# A nanobody against a DUF2384 protein, side chain by side chain

The starting design is a 115-residue nanobody that sits across helices and loops of its target, a DUF2384 domain-containing protein from Pseudomonadaceae. All structures and binding effects here come from computation rather than measurement.

Target sequence: MRKKPSVRKQSVPLSSGQYNKVLERAISVFGNQKLAEEWLGRPCRYFNGEMPSAIITDPVGLQAVEAYLQRIEHGVYQ

Starting nanobody: QLQLVESGGGLVQAGGSMRLSCAASRNFDGVLTGWHRQAPGKQRELVAKIYYDSTSYADSVKGRFTISRDNTKNTVYLQMNSLKVEDTAVYYCAALDFETDEPYWGQGTQVTVSS

The two are predicted to dock like this:
Amino acid sequence: MRKKPSVRKQSVPLSSGQYNKVLERAISVFGNQKLAEEWLGRPCRYFNGEMPSAIITDPVGLQAVEAYLQRIEHGVYQ
Amino acid sequence: QLQLVESGGGLVQAGGSMRLSCAASRNFDGVLTGWHRQAPGKQRELVAKIYYDSTSYADSVKGRFTISRDNTKNTVYLQMNSLKVEDTAVYYCAALDFETDEPYWGQGTQVTVSS
Repeated sequence: MRKKPSVRKQSVPLSSGQYNKVLERAISVFGNQKLAEEWLGRPCRYFNGEMPSAIITDPVGLQAVEAYLQRIEHGVYQ
Repeated sequence: QLQLVESGGGLVQAGGSMRLSCAASRNFDGVLTGWHRQAPGKQRELVAKIYYDSTSYADSVKGRFTISRDNTKNTVYLQMNSLKVEDTAVYYCAALDFETDEPYWGQGTQVTVSS
């Protein structure tokens, strides 16, 4: 199981607006906030073993996670 | 690998009820399961989904359709009540395993609602 990177370098949070948008979309996919947050903090094979919460701190990673969730939300599994 | 087999489709009068079944070749742990439908000339749309105990529905079927799961039989159901002609479609069972990120689809079953 992959650990989060060092808190000092990767604990700088997204803006609350960016995080909240990702969380809202994850809730639509997983059904509630608890399940959505569990997924966000779990290493994900689609993202090469990275936690979604770790990669959304980068603009490219944010776009990738949002696109993934948007596809799943609408039943597009690719 | 996960195999999905739908059953229960057919012809039904408007206002009637029908239950679709989706039997899986293994359990649904970590698997998002759902029913999708595709009417002639339309894009396939998600109708209902279930992940653990959480369910959700398209607005067009809320209050009429119920998705449920029997883990002892590895089966997901779609109970369809108060059927309307616009519910006519091929219904597909689909699953996404979040541990492997692999999607799976059933063959589809036709539901035809006559007026």

Residues are numbered sequentially along each chain, without an antibody numbering scheme.

In the binder's CDR2 loop, K49 hydrogen-bonds to the backbone of target S28 and V29, while Y51 lies against target F30 and L35. In CDR3, L96 meets target I72 and Y77, and F98 meets target F30 and Y68. Binder H36, A94, P103 and W105 also gather around target Y77.

Each trial makes substitutions in the template, meaning the best design so far, and is compared with it. Substitutions are always in the binder.

## CDR2 and CDR3 around target F30 and Y68

Problem: How does Y51W/S54T/D101Q affect binding?

Solution: Very unfavourably, by prediction. In the template, Y51 covers target F30 and L35, S54 hydrogen-bonds to target N32, and D101 to target Y68. The substitutions add bulk and remove a negative charge, but the variant cannot be placed reliably, so its contacts offer no explanation. The starting design remains the template.

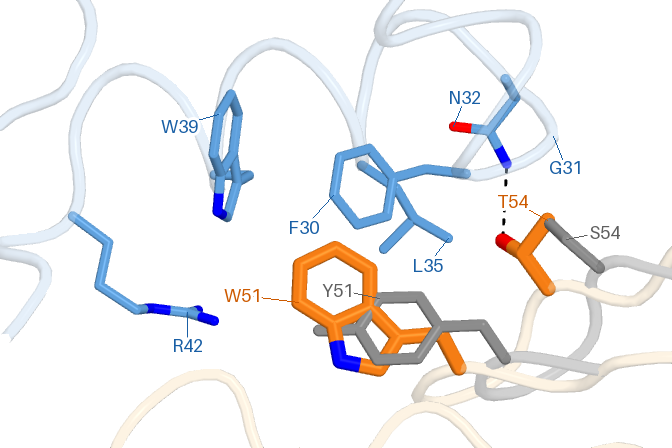
S54T and Y51W near target F30, N32 and L35, with old side chains gray, new ones orange and target residues blue. Only one of the repeated predictions is pictured each time, with dashes for its possible hydrogen bonds; the text counts only contacts that most of the models share.

Problem: Is Y52R/F98L expected to enhance or reduce affinity?

Solution: It is expected to enhance it. Binder R52 keeps the tyrosine's contact with target L35 and adds a salt bridge to target E38. Arginine's greasy stem and charged tip plausibly suit this pair of neighbours. Binder L98 keeps target F30 but gives up Y68, against which binder D101 now rests without its hydrogen bond. Neither substitution is tested alone, and both enter the template.

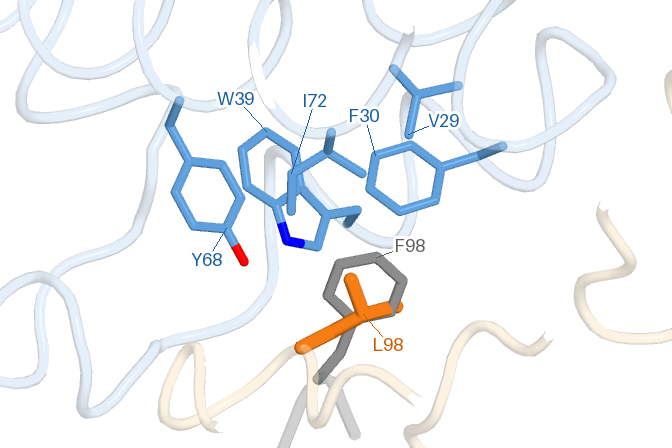
F98L among target F30, W39, Y68 and I72.

Problem: Does L96F/P103A compromise binding?

Solution: It doesn't; predicted binding strengthens. Where L96 touched target I72 and Y77, the broader F96 ring spans Y68, I72 and V76. Binder position 103 trades target Y77 for G75. The pose shifts, bringing binder L32 onto target F30 and I72 and letting binder H36 hydrogen-bond to the backbone of target V76. The ring may cover this hydrophobic patch better, and losing proline may free the loop to settle. Both substitutions are carried forward.

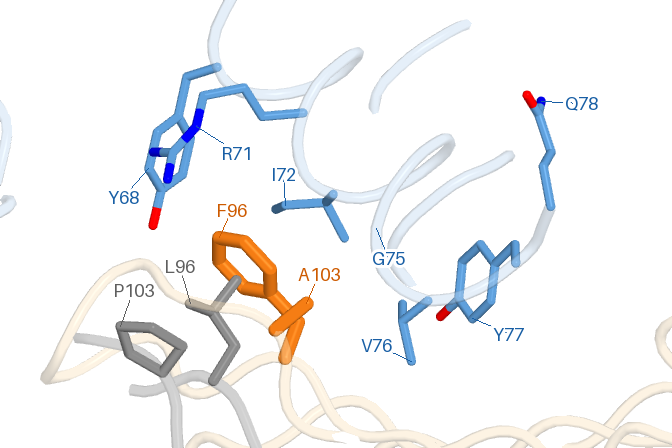
L96F and P103A beside target Y68, I72, G75, V76 and Y77.

## The hydrophobic patch around target I72

Problem: Would L32R/Y51M/E102Y be likely to loosen the binder's hold?

Solution: Yes, the modelled hold is far weaker. Template L32 nestles among target V29, F30, I72 and Y77, probably a poor home for arginine's charge. Methionine also removes the ring lying against target F30 and L35, whereas binder E102 only grazes target R71. No dependable pose emerges to separate these effects, and the template stands.

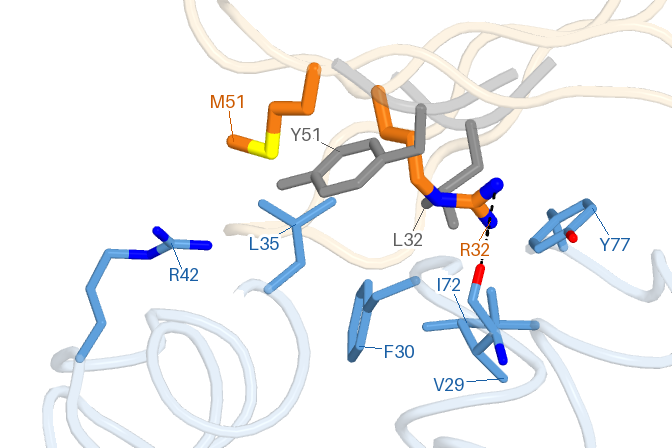
L32R and Y51M near target V29, F30, L35 and I72.

Problem: Could you tell me whether F96L/L98F improves affinity?

Solution: No, predicted affinity drops sharply. The swap restores both starting residues. Binder position 96 exchanges target Y68 and V76 for Y77, while position 98, which touches target Y68 in the current template, moves to F30 and I72. Binder L32 loses target V29, F30 and I72 as the pose shifts. With composition unchanged, the ring's location appears to matter. The swap is discarded.

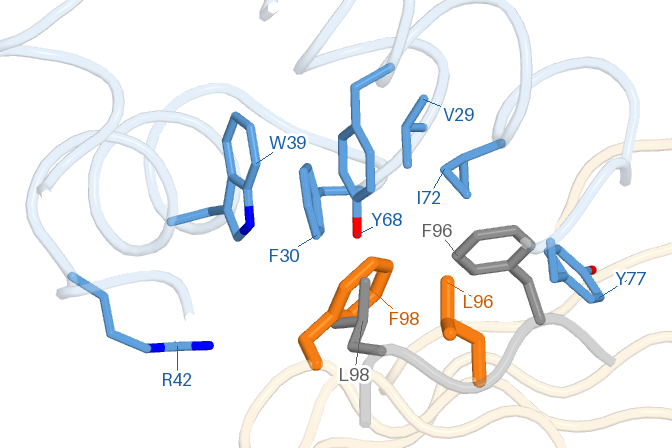
F96L and L98F among target F30, Y68, I72 and Y77.

## The CDR2 edge and the length of CDR3

Problem: What is the effect of D53L/D101S on binding?

Solution: Computed binding suffers badly. Template D53 only brushes target L35, but D101 rests against target Y46 and Y68, hydrogen-bonds to Y68, and bonds through its backbone to target R71. Serine may be too short to replace it, although the variant has no trustworthy pose to confirm this. Neither substitution is kept.

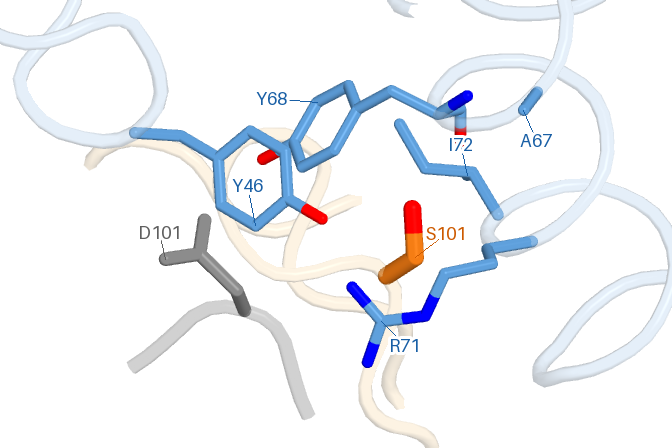
D101S laid onto the template's pose, near target Y46, Y68 and R71.

Problem: Should D53S/S56N/F96P raise or lower affinity?

Solution: It is expected to lower it greatly. Binder D53 and S56 have little or no contact to lose, so suspicion falls on position 96. Proline removes the ring spanning target Y68, I72 and V76 and constrains the backbone. That remains an inference, since the variant's placement is uncertain. The template is unchanged.

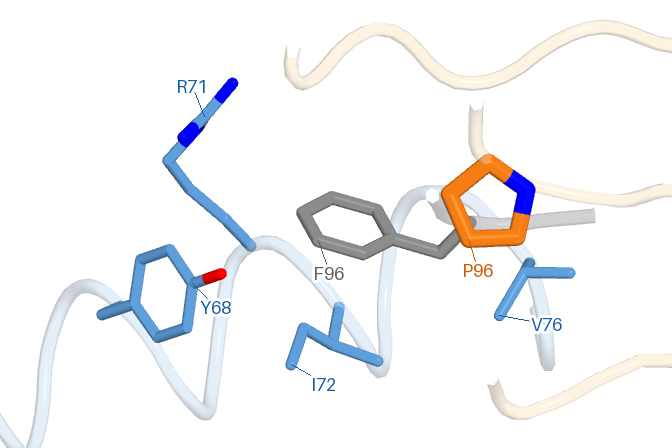
F96P laid onto the template's pose, beside target Y68, I72 and V76.

Problem: Is binding compromised by R52P/L98V?

Solution: Yes, severely, in the prediction. Binder P52 still touches target L35 but cannot form the salt bridge to E38. The shorter V98 meets target F30 in place of Y68, and the shifted pose takes binder L32 off target F30 and I72. Lost charge pairing and lost packing may both contribute. The variant is set aside.

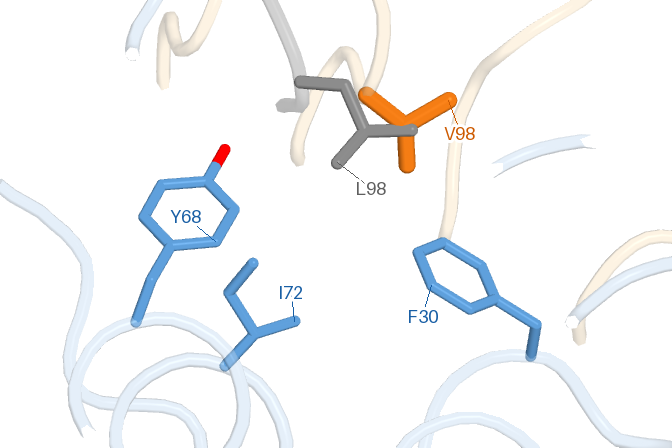
L98V near target F30, Y68 and I72.

Problem: Would G34P/D101E be likely to weaken the binder's grip?

Solution: Yes, a weaker grip is predicted. Binder position 34 makes only glancing contact before and after. The longer E101 keeps a hydrogen bond to target Y68 and adds bonds to the backbone of target R45 and Y46, while its packing moves from Y46 and Y68 to C44 and R45. These contacts alone don't explain the decline. The cost may lie in the shifted pose, where binder H36 and L46 lose their packing against target Y77. The template stays.

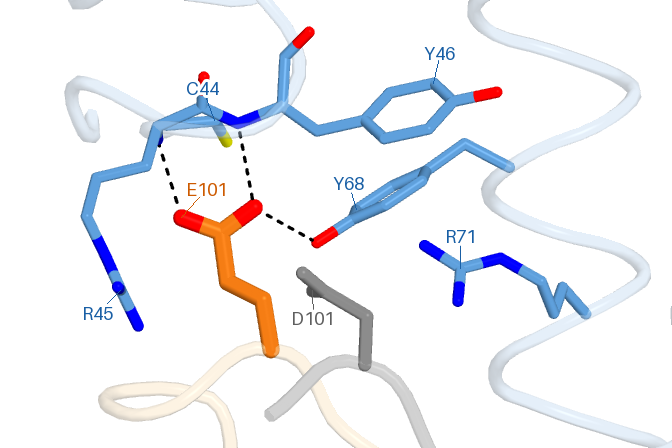
D101E among target C44, R45, Y46 and Y68.

## Binder positions 51 and 96 and their neighbours

Problem: Does Y51F/F96L/A103P improve affinity for the target?

Solution: No, modelled affinity falls steeply. Binder F51 preserves the contacts with target F30 and L35. L96, however, leaves target Y68 and V76 for Y77, and P103 moves from target G75 to Y77 and Q78. Binder L32 again loses target V29, F30 and I72. The resemblance to F96L/L98F points toward their shared substitution, and nothing is carried forward.

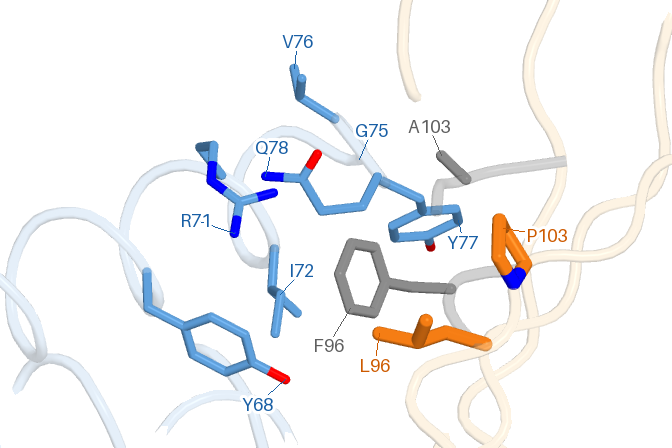
F96L and A103P beside target Y68, I72, Y77 and Q78.

Problem: How would you characterise the effect of L32V/E99Y/D101W?

Solution: It is predicted to be highly unfavourable. Valine shortens a side chain that reaches target V29, F30, I72 and Y77, and tryptophan replaces a small hydrogen-bonding acid beside target Y68. Binder E99 merely skims target R45, so has less to lose. Without a credible pose, no single substitution can be blamed. The template is retained.

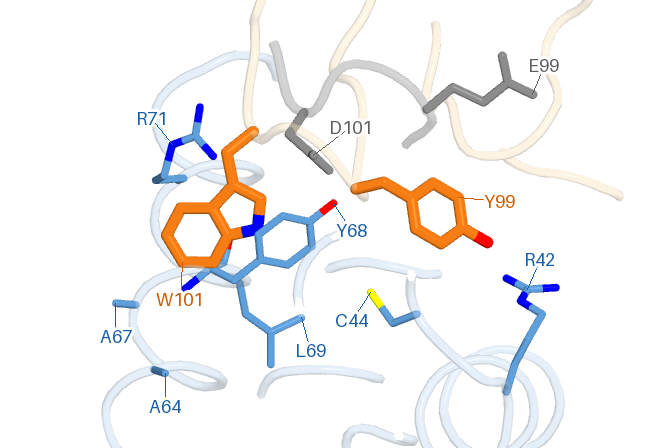
D101W and E99Y laid onto the template's pose, near target R42, C44, Y68 and R71.

Problem: Is R52G/F96P expected to be affinity-enhancing or affinity-reducing?

Solution: It is expected to be strongly reducing. Glycine has no side chain to offer target L35 or E38, and proline removes the ring against target Y68, I72 and V76. Both loops probably lose support, though the new contacts cannot be established. The pair is dropped.

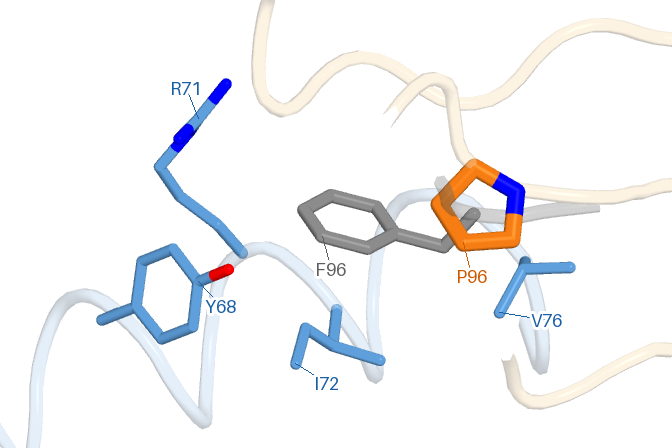
F96P laid onto the template's pose, with target Y68, R71, I72 and V76.

Problem: Does Y51F/F96P/A103P impair binding?

Solution: Yes, predicted binding is heavily impaired. Binder position 51 loses only a hydroxyl beside target F30 and L35. The prolines replace residues touching target Y68, I72, V76 and G75, and may distort CDR3. The model settles on no clear arrangement, and the template carries on.

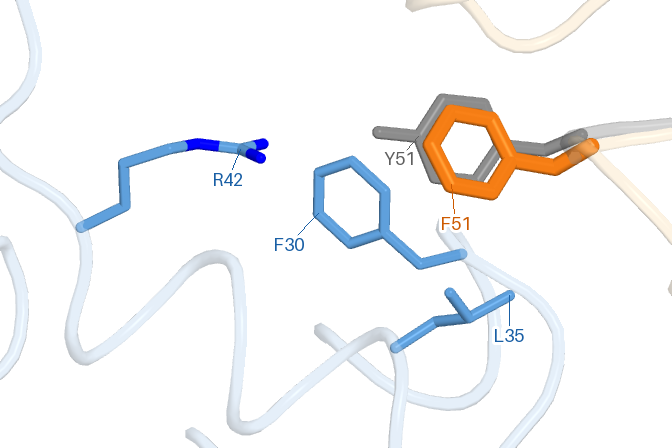
Y51F laid onto the template's pose, near target F30, L35 and R42.

Problem: Is Y51S/F96L/D101Y likely to compromise the hold on the target?

Solution: Yes, the computed hold is much poorer. The binder loses one ring against target F30 and L35 and another against Y68, I72 and V76, while a bulky tyrosine replaces the acid bonded to target Y68. Any of these could hurt, and the pose is too uncertain to say which. None is adopted.

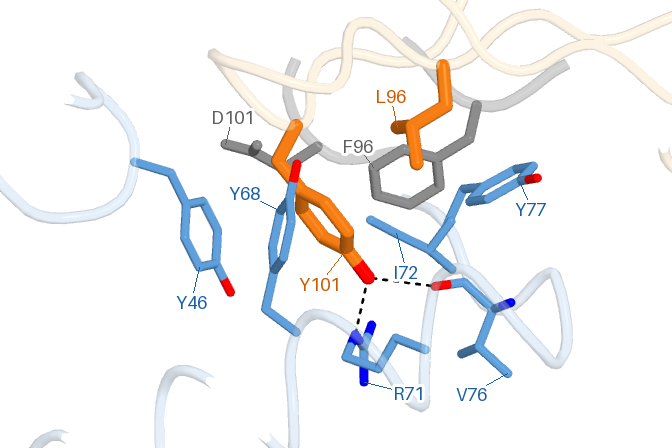
D101Y and F96L near target Y46, Y68, I72 and V76.

Problem: Can you say whether Y51F/F96P improves affinity?

Solution: It does not; predicted affinity drops. The binder takes a different pose: F51 leaves target F30 and L35 for Q63, A64 and A67, and P96 meets target Y46 instead of Y68, I72 and V76. These contacts say little about how either residue fits the original site. The template stays as it is.

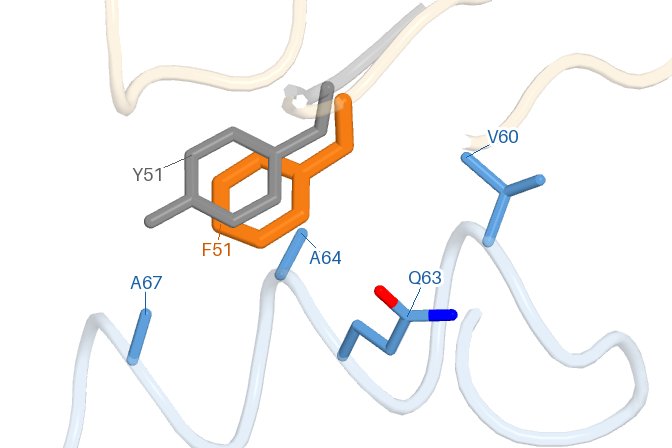
Y51F with the old binder laid onto the new pose, near target V60, Q63, A64 and A67.

## The tips of CDR2 and CDR3

Problem: What does S54A/L98A/E99Y do to binding?

Solution: Predicted binding improves. Binder A54 keeps serine's contact with target G31. A98 leaves target Y68 for F30 and W39, with a hydrogen bond from its backbone to W39. Where E99 hardly reached target R45, Y99 forms a backbone-to-backbone hydrogen bond with it and lies against target W39 and R42.

The small alanine may let the loop approach closely while tyrosine supplies a broad surface, though the substitutions are not tested separately. In the shifted pose, binder F96 gains target Y77 and binder L32 gives up target I72. All three substitutions are kept.

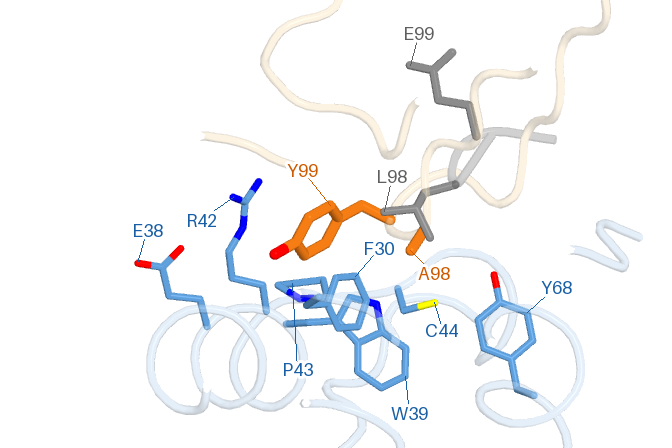
L98A and E99Y among target F30, W39, R42 and Y68.

## What this target wants from a binder

The best design overall carries Y52R/S54A/L96F/F98A/E99Y/P103A. It is predicted to bind far better than the start, with a confidently modelled interface.

Final nanobody: QLQLVESGGGLVQAGGSMRLSCAASRNFDGVLTGWHRQAPGKQRELVAKIYRDATSYADSVKGRFTISRDNTKNTVYLQMNSLKVEDTAVYYCAAFDAYTDEAYWGQGTQVTVSS

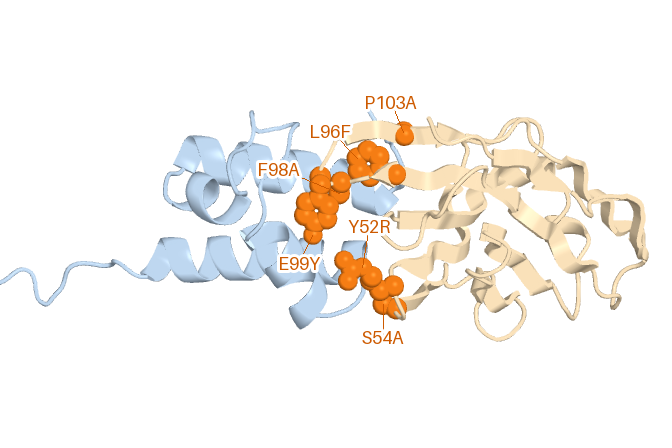
The whole final complex, with the target pale blue, the binder pale orange and side chains that differ from the start as orange spheres.

Every trial combines substitutions, so preferences at single positions are inferences. At the centre, the predictions favor hydrophobic coverage: binder L32 on target V29 and F30, Y51 on target F30 and L35, and an aromatic F96 on target Y68, I72 and Y77. Binder H36, A103 and W105 complete the setting around target Y77.

Around that centre, they favor matched polar groups. Binder K49 bonds to the backbone of target S28 and V29, a positive R52 pairs with target E38, a short acidic D101 bonds to target Y68, and E102 pairs with target R45. They also favor small residues at binder positions 54 and 98 together with tyrosine at 99, against target W39 and R42.

The predictions weigh against introducing proline at binder positions 34, 52, 96 or 103, putting arginine or valine at 32, and replacing Y51, R52, F96 or D101. Context matters too: E99Y appears in both a much poorer variant and the best design, so a substitution is best judged alongside its companions.